Variants of a minibinder against an RNase H type-1 domain-containing protein

The target was an RNase H type-1 domain-containing protein from unclassified Caudoviricetes, and the sequence used may be a single domain of it.

Target sequence: MIRSFSKSGSTSMLTDKEKAFNSYCLTNKEVSYNLMRIEMAVVQMSYYCNRSSDVTLTTDSSEVLDAIYTVLTNEGFKYSFNLPNKVLTISIF

Starting design: PSELEQVRMRISANFARNAELFRLFQESDDDGEWKRYARQLFDVFTQLRKDVALNNQLEAELQ

The predicted pose of the binder on its target:
Amino acid sequence: MIRSFSKSGSTSMLTDKEKAFNSYCLTNKEVSYNLMRIEMAVVQMSYYCNRSSDVTLTTDSSEVLDAIYTVLTNEGFKYSFNLPNKVLTISIF
Amino acid sequence: PSELEQVRMRISANFARNAELFRLFQESDDDGEWKRYARQLFDVFTQLRKDVALNNQLEAELQ
Repeated sequence: MIRSFSKSGSTSMLTDKEKAFNSYCLTNKEVSYNLMRIEMAVVQMSYYCNRSSDVTLTTDSSEVLDAIYTVLTNEGFKYSFNLPNKVLTISIF
Repeated sequence: PSELEQVRMRISANFARNAELFRLFQESDDDGEWKRYARQLFDVFTQLRKDVALNNQLEAELQ
């Protein structure tokens, strides 16, 4: 089970993606940086209709990768990680 | 400009703002500073998700 928690708040309901973003991005700068880069790559894939995107991460830490995999799995993307080069490939196939 | 063109102009502007905010985030040295940029990036991301969804809806309606 993923440990995604929404912050206690009374303003509005957040999507599962927004809850994961808030839970991970504001706790660790490296997680925040890499996760937000992944989220933007996904937005750009949707906008430009690209079938795949490569993102070079600043780290291969399991904390960063777990956050990214959770988001990508929830959004239905396929992905693979090249450990030596720290390149994450995101695709819709 | 059409609604589609206006949406695309907003998306382009927010891509550029996102790039500047990432630069500032990466260069920030203390927790207060990078967290402020992270919140601004989250806001830009939220706006982009809405506008990209709107762009794609408008394109589909033109077909």

The starting design was a 63-residue minibinder that laid two helices against a mostly helical surface. Along its first helix, I11 and F15 sat at the end of the site marked by target Y47, N18 met target M40 in the middle, and F22, F25 and Q26 gathered around target Y33. The second helix ran back, placing W34 by target K29, L41 and F45 on target M36 and M40 respectively, and V52 against target S46 and Y47.

All structures and outcomes here were computed, and none was measured in the laboratory. Each candidate was made from the current lead, the best design up to that point, and compared with it.

Candidate 1. Q26N shortened a glutamine in the first helix that rested on target Y33 and hydrogen-bonded through its backbone to target K29. With this change applied, predicted binding stayed about flat, and the starting design remained the lead. The asparagine kept the Y33 contact but lost the hydrogen bond, which suggests that neither that bond nor the extra length mattered much.

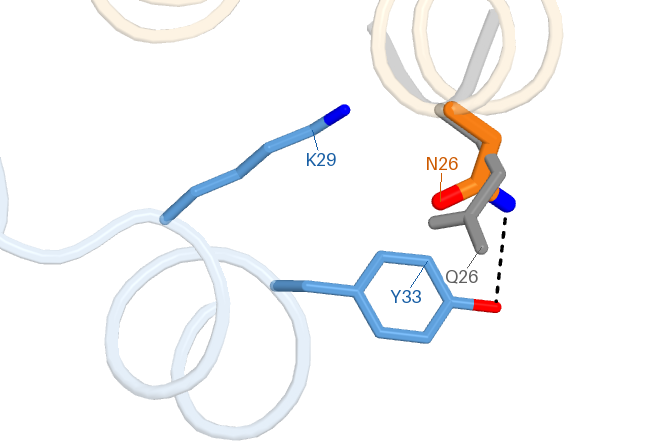
Q26N beside target K29 and Y33, with the old side chain in gray, the new one in orange and target residues in blue. In every panel, a dashed line is a polar contact in that particular model; the text follows the consensus of the predictions, so the two can differ.

Candidate 2. I11R/L41K put positive charges in place of two hydrophobic residues, I11 on target Y47 and L41 on target M36. Against the current lead, the pair lost heavily on predicted binding. Both contacts survived, and K41 added a salt bridge to target E39, but binder F15 and N18 came off target M40. The cost of holding charges against a greasy surface may have outweighed the salt bridge, though neither change was tested alone.

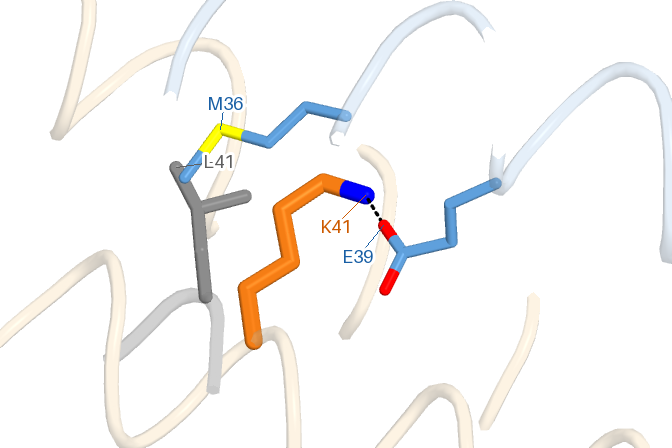
L41K with target M36 and E39.

Candidate 3. L48W enlarged a second-helix leucine that only grazed target M40 and V43. Checked in silico, it looked like a downgrade. The tryptophan pressed against target M40, V43 and Q44, while binder F15 lost its hold on target M40 and Y47. The large ring probably gained its contacts by crowding a useful neighbor.

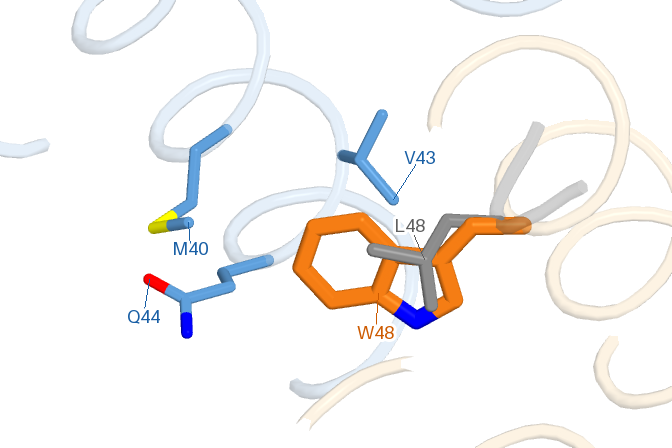
L48W with target M40, V43 and Q44.

Candidate 4. V52L lengthened a second-helix valine that lay against target S46 and Y47. Given this change, the binder was expected to bind about as well as before, and the lead stood. The leucine kept target Y47 and traded S46 for V43, while binder N55 lost touch with that tyrosine. The gains and losses appeared to cancel.

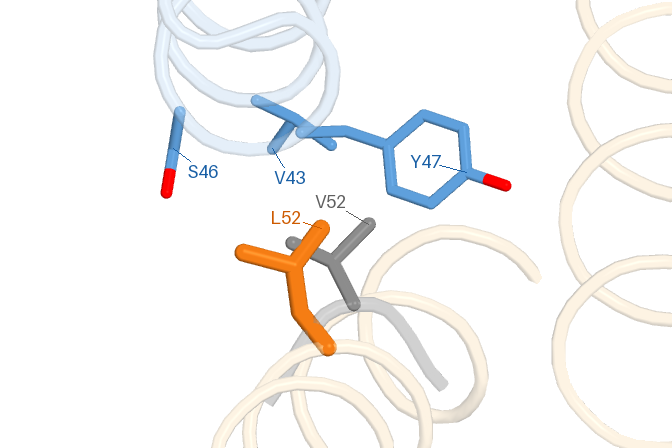
V52L with target V43, S46 and Y47.

Candidate 5. F42H placed a smaller, more polar ring on the second helix, where phenylalanine had leaned on target E18 and F21. The model indicated a much stronger interface, and this candidate became the current lead. The histidine left both partners and only brushed target R3. Elsewhere, binder A38 reached target M36, and binder W34 moved from target L26 to T27. Removing a hydrophobic ring from beside a glutamate may have let the helix settle better, but the contacts alone did not explain so large a gain.

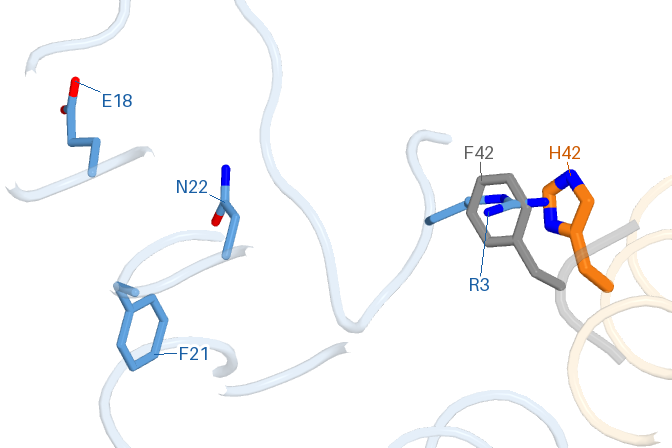
F42H with target R3, E18, F21 and N22.

Candidate 6. F25W/V52T enlarged the first-helix ring lying among target K29, S32, Y33 and M36, and made the valine on target S46 and Y47 a polar threonine. With both applied, predicted binding fell sharply. W25 kept the same partners, T52 retained only target Y47, and binder F15 and F22 lost target Y48 and M40, respectively. Extra bulk at 25, polarity at 52, or both could have unsettled the packing.

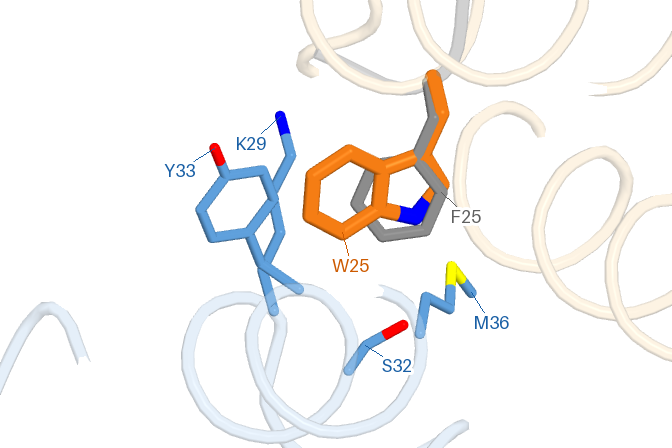
F25W with target K29, S32, Y33 and M36, the old binder laid onto the new pose.

Candidate 7. W34Y changed the tryptophan early in the second helix that covered target T27, N28 and K29. It trailed the current lead by a wide margin in predicted binding. The tyrosine hydrogen-bonded to the backbone of target T27 but packed only against K29, and binder F25 lost target S32. A new hydrogen bond apparently could not replace the broad surface of the indole ring.

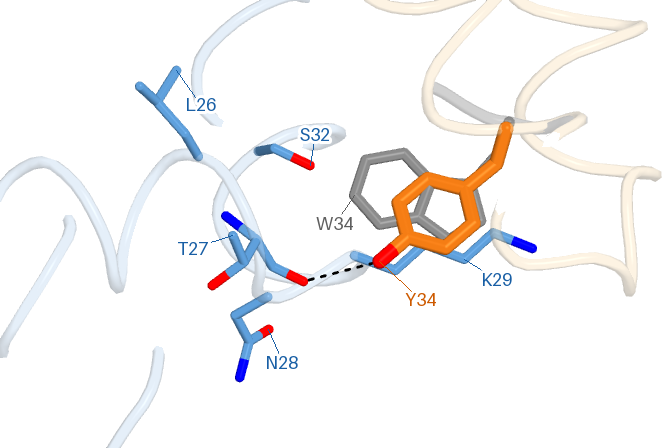
W34Y with target L26, T27, N28, K29 and S32.

Candidate 8. F15L/H42Y replaced the phenylalanine spanning target M40, Q44, Y47 and Y48, along with the histidine near target R3. In silico, this looked like a severe downgrade. L15 made only faint contact with target M40 and Y48, while Y42 returned to target E18 and F21, where the starting phenylalanine had been. Either the thinner packing at 15 or the restored large ring at 42 could have been responsible.

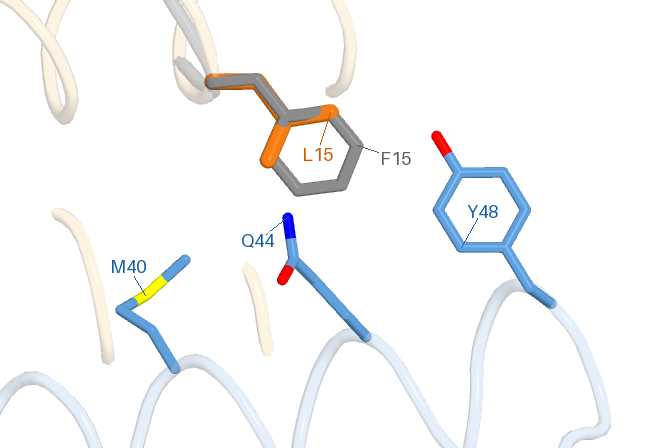
F15L with target M40, Q44 and Y48, the old binder laid onto the new pose.

Candidate 9. F15Y/R49F added a hydroxyl to that same ring at 15 and replaced a second-helix arginine that, in the current lead, formed a salt bridge with target E39. Given these changes, the binder was predicted to bind far worse. Y15 held only target M40, and F49 lay on target V42 and V43 with the salt bridge gone. A poorly accommodated hydroxyl and the lost charge pair were both plausible causes.

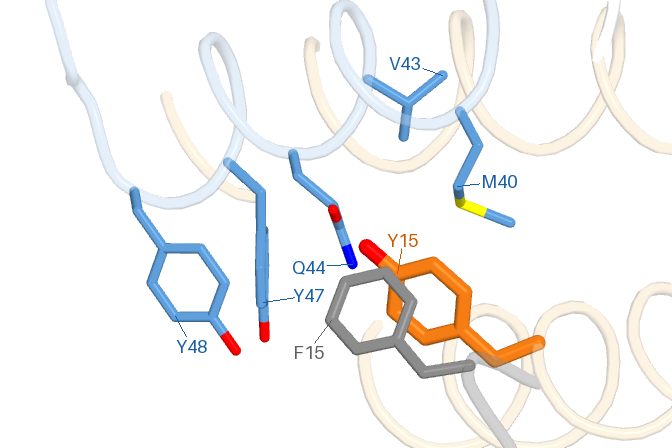
F15Y with target M40, V43, Q44, Y47 and Y48.

Candidate 10. F45Y added a hydroxyl to the second-helix ring seated on target M36, E39 and M40. The modelled interface weakened. The tyrosine left both methionines and lay against target E39 and V43, while binder R49 lost its salt bridge and binder F22 lost target M40. The methionine surface probably suited a wholly nonpolar ring better.

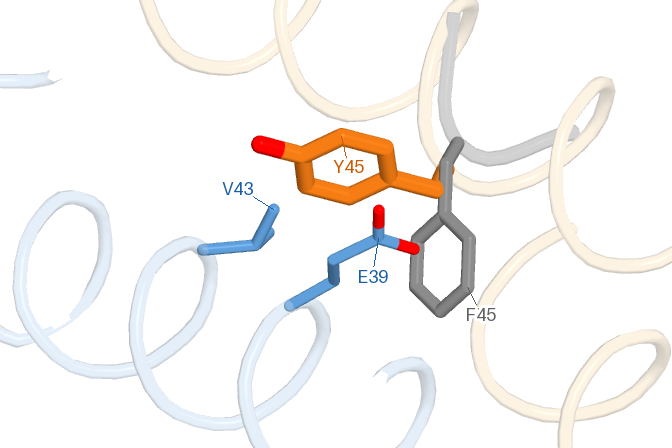
F45Y with target E39 and V43, the old binder laid onto the new pose.

Candidate 11. F25Y/L41F altered two residues touching target M36, the first of which also met target K29, S32 and Y33. With the pair applied, computed binding stayed roughly level, so the lead was kept. Y25 hydrogen-bonded to the target backbone at K29 and Y33, and F41 extended to target M40, but binder F15 and N18 lost that methionine. Contacts seemed to have been redistributed with little net benefit.

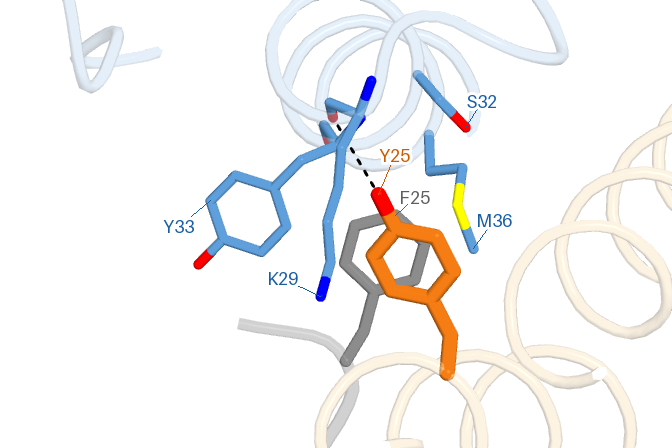
F25Y with target K29, S32, Y33 and M36.

Candidate 12. F22W/R49V enlarged the first-helix ring nestled among target Y33, M36, R37 and M40, and removed the arginine paired with target E39. Against the current lead, it lost badly on predicted binding. The binder shifted on the target: W22 missed target M40, V49 met target F5 with no salt bridge, and binder F45 left target M36 and M40. Loss of this central packing was a likely cause, although this candidate could not separate the two changes.

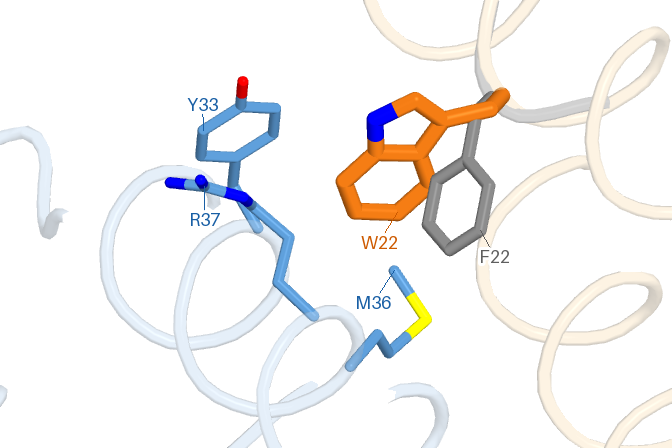
F22W with target Y33, M36 and R37, the old binder laid onto the new pose.

Candidate 13. I11Y/L48A put a ring in place of the isoleucine on target Y47 and trimmed the leucine that skimmed target M40 and V43. The computational check pointed to a downgrade. Y11 still met target Y47 and A48 scarcely reached target V43, but the binder moved, and its F15 lost target Y47 and Y48. As with L48W, disturbing F15 may have been the cost, whichever change caused it.

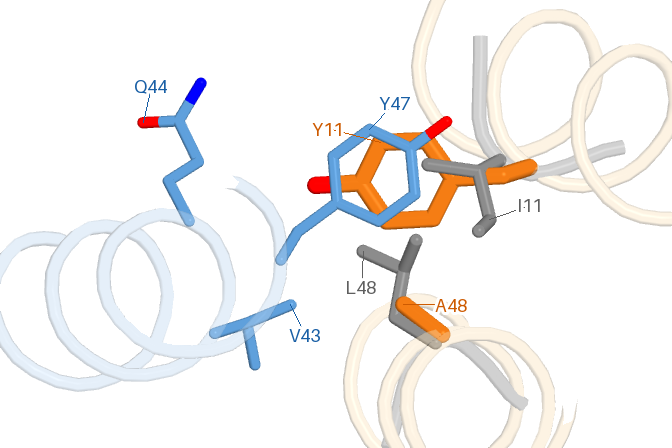
I11Y/L48A with target V43, Q44 and Y47, the old binder laid onto the new pose.

Candidate 14. F22W, this time alone, replaced the phenylalanine on target Y33, M36, R37 and M40. The binder was expected to bind much more weakly with it. The tryptophan again missed target M40, and binder F15 lost target Q44 and Y48. F22W was thus enough for a large predicted loss without R49V, probably because the bigger ring fitted this spot poorly.

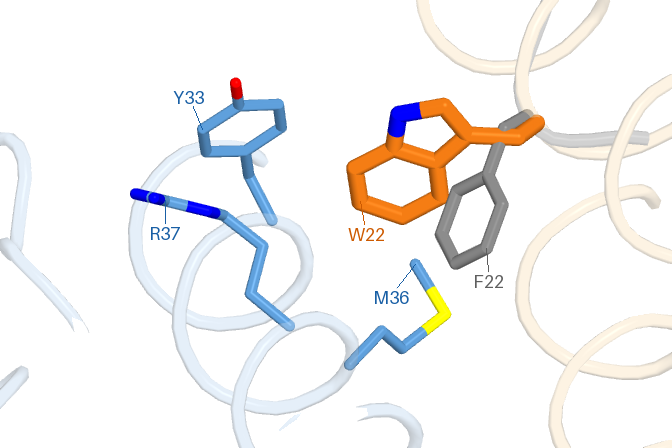
F22W alone with target Y33, M36 and R37, the old binder laid onto the new pose.

Candidate 15. N18A/Q26K changed two first-helix amides. N18 rested on target M40, while Q26 packed against and hydrogen-bonded to target Y33, with a backbone bond to target K29. The model predicted a stronger interface, and this became the current lead, with F42H carried along. A18 kept target M40, K26 lost only the hydrogen bond to target Y33, and binder L48 closed onto target M40. Alanine favors helices and suits a nonpolar neighbor, which may explain the gain, but the lysine could also have contributed.

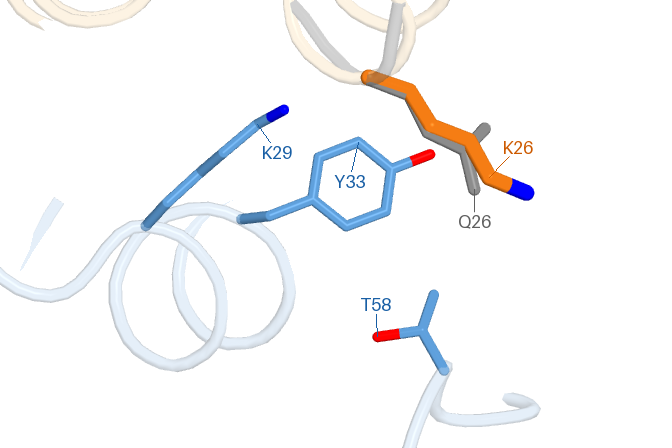
Q26K with target K29, Y33 and T58.

Candidate 16. R8K/W34K substituted lysines for a first-helix arginine that hardly reached target Y47 and for the tryptophan now covering target T27, N28, K29 and S32. With these applied, the prediction gave no reliable placement of the binder, and the lead was kept. There were no trustworthy contacts to interpret. Given the result for W34Y, losing the tryptophan was the likelier cause, though R8K was never tested alone.

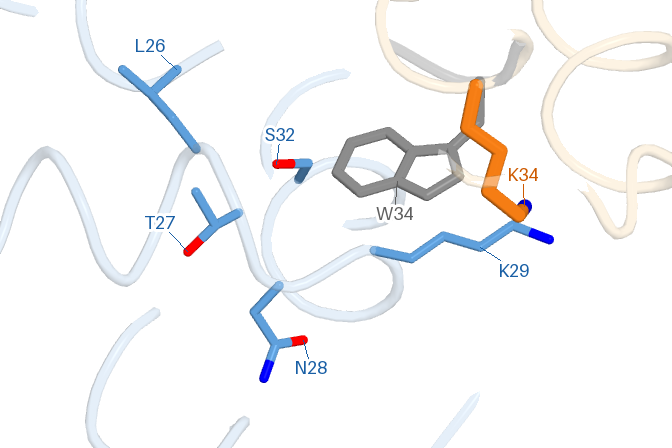
W34K with target L26, T27, N28, K29 and S32, the variant laid onto the earlier design's pose.

The best design overall was candidate 15, which differed from the start by N18A/Q26K/F42H. It ranked far above the starting design in predicted binding, and its interface was modelled with confidence. In that structure, binder H42 formed a hydrogen bond with target S4.

Final sequence: PSELEQVRMRISANFARAAELFRLFKESDDDGEWKRYARQLHDVFTQLRKDVALNNQLEAELQ

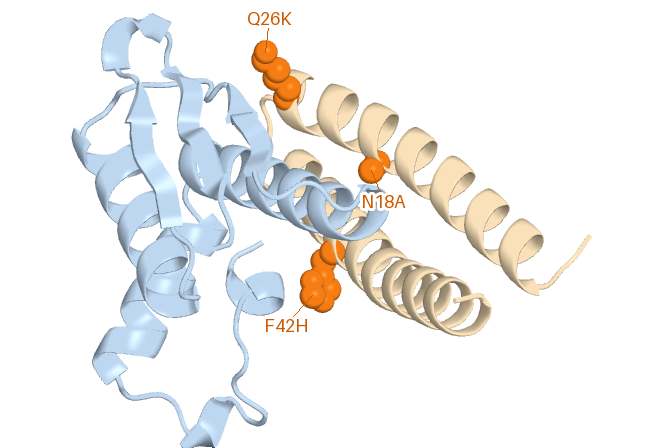
The final complex, with the target in pale blue, the binder in pale orange and the side chains that differ from the start as orange spheres.

The predictions favored a binder that covered the target from K29 to Y48 with closely fitted aromatic side chains. Single changes gave the clearest support to tryptophan at binder position 34 against target T27 to K29, and to phenylalanine at 22 and 45 around target M36 and M40. Phenylalanine at 15 also appeared important, although it was changed only in pairs. The best design surrounded these rings with its own aliphatic I11, L41, L48 and V52, and paired its R49 with target E39.

At binder position 42, the predictions strongly preferred histidine to phenylalanine, and they favored alanine at 18 together with lysine at 26. They tolerated Q26N, V52L and F25Y/L41F. They argued against tryptophan at 22 or 48, tyrosine at 34 or 45, and the pairs I11R/L41K, F25W/V52T and I11Y/L48A. On this target, an added hydrogen bond, salt bridge or larger ring tended to bring no predicted benefit when the existing aromatic packing was disturbed along with it.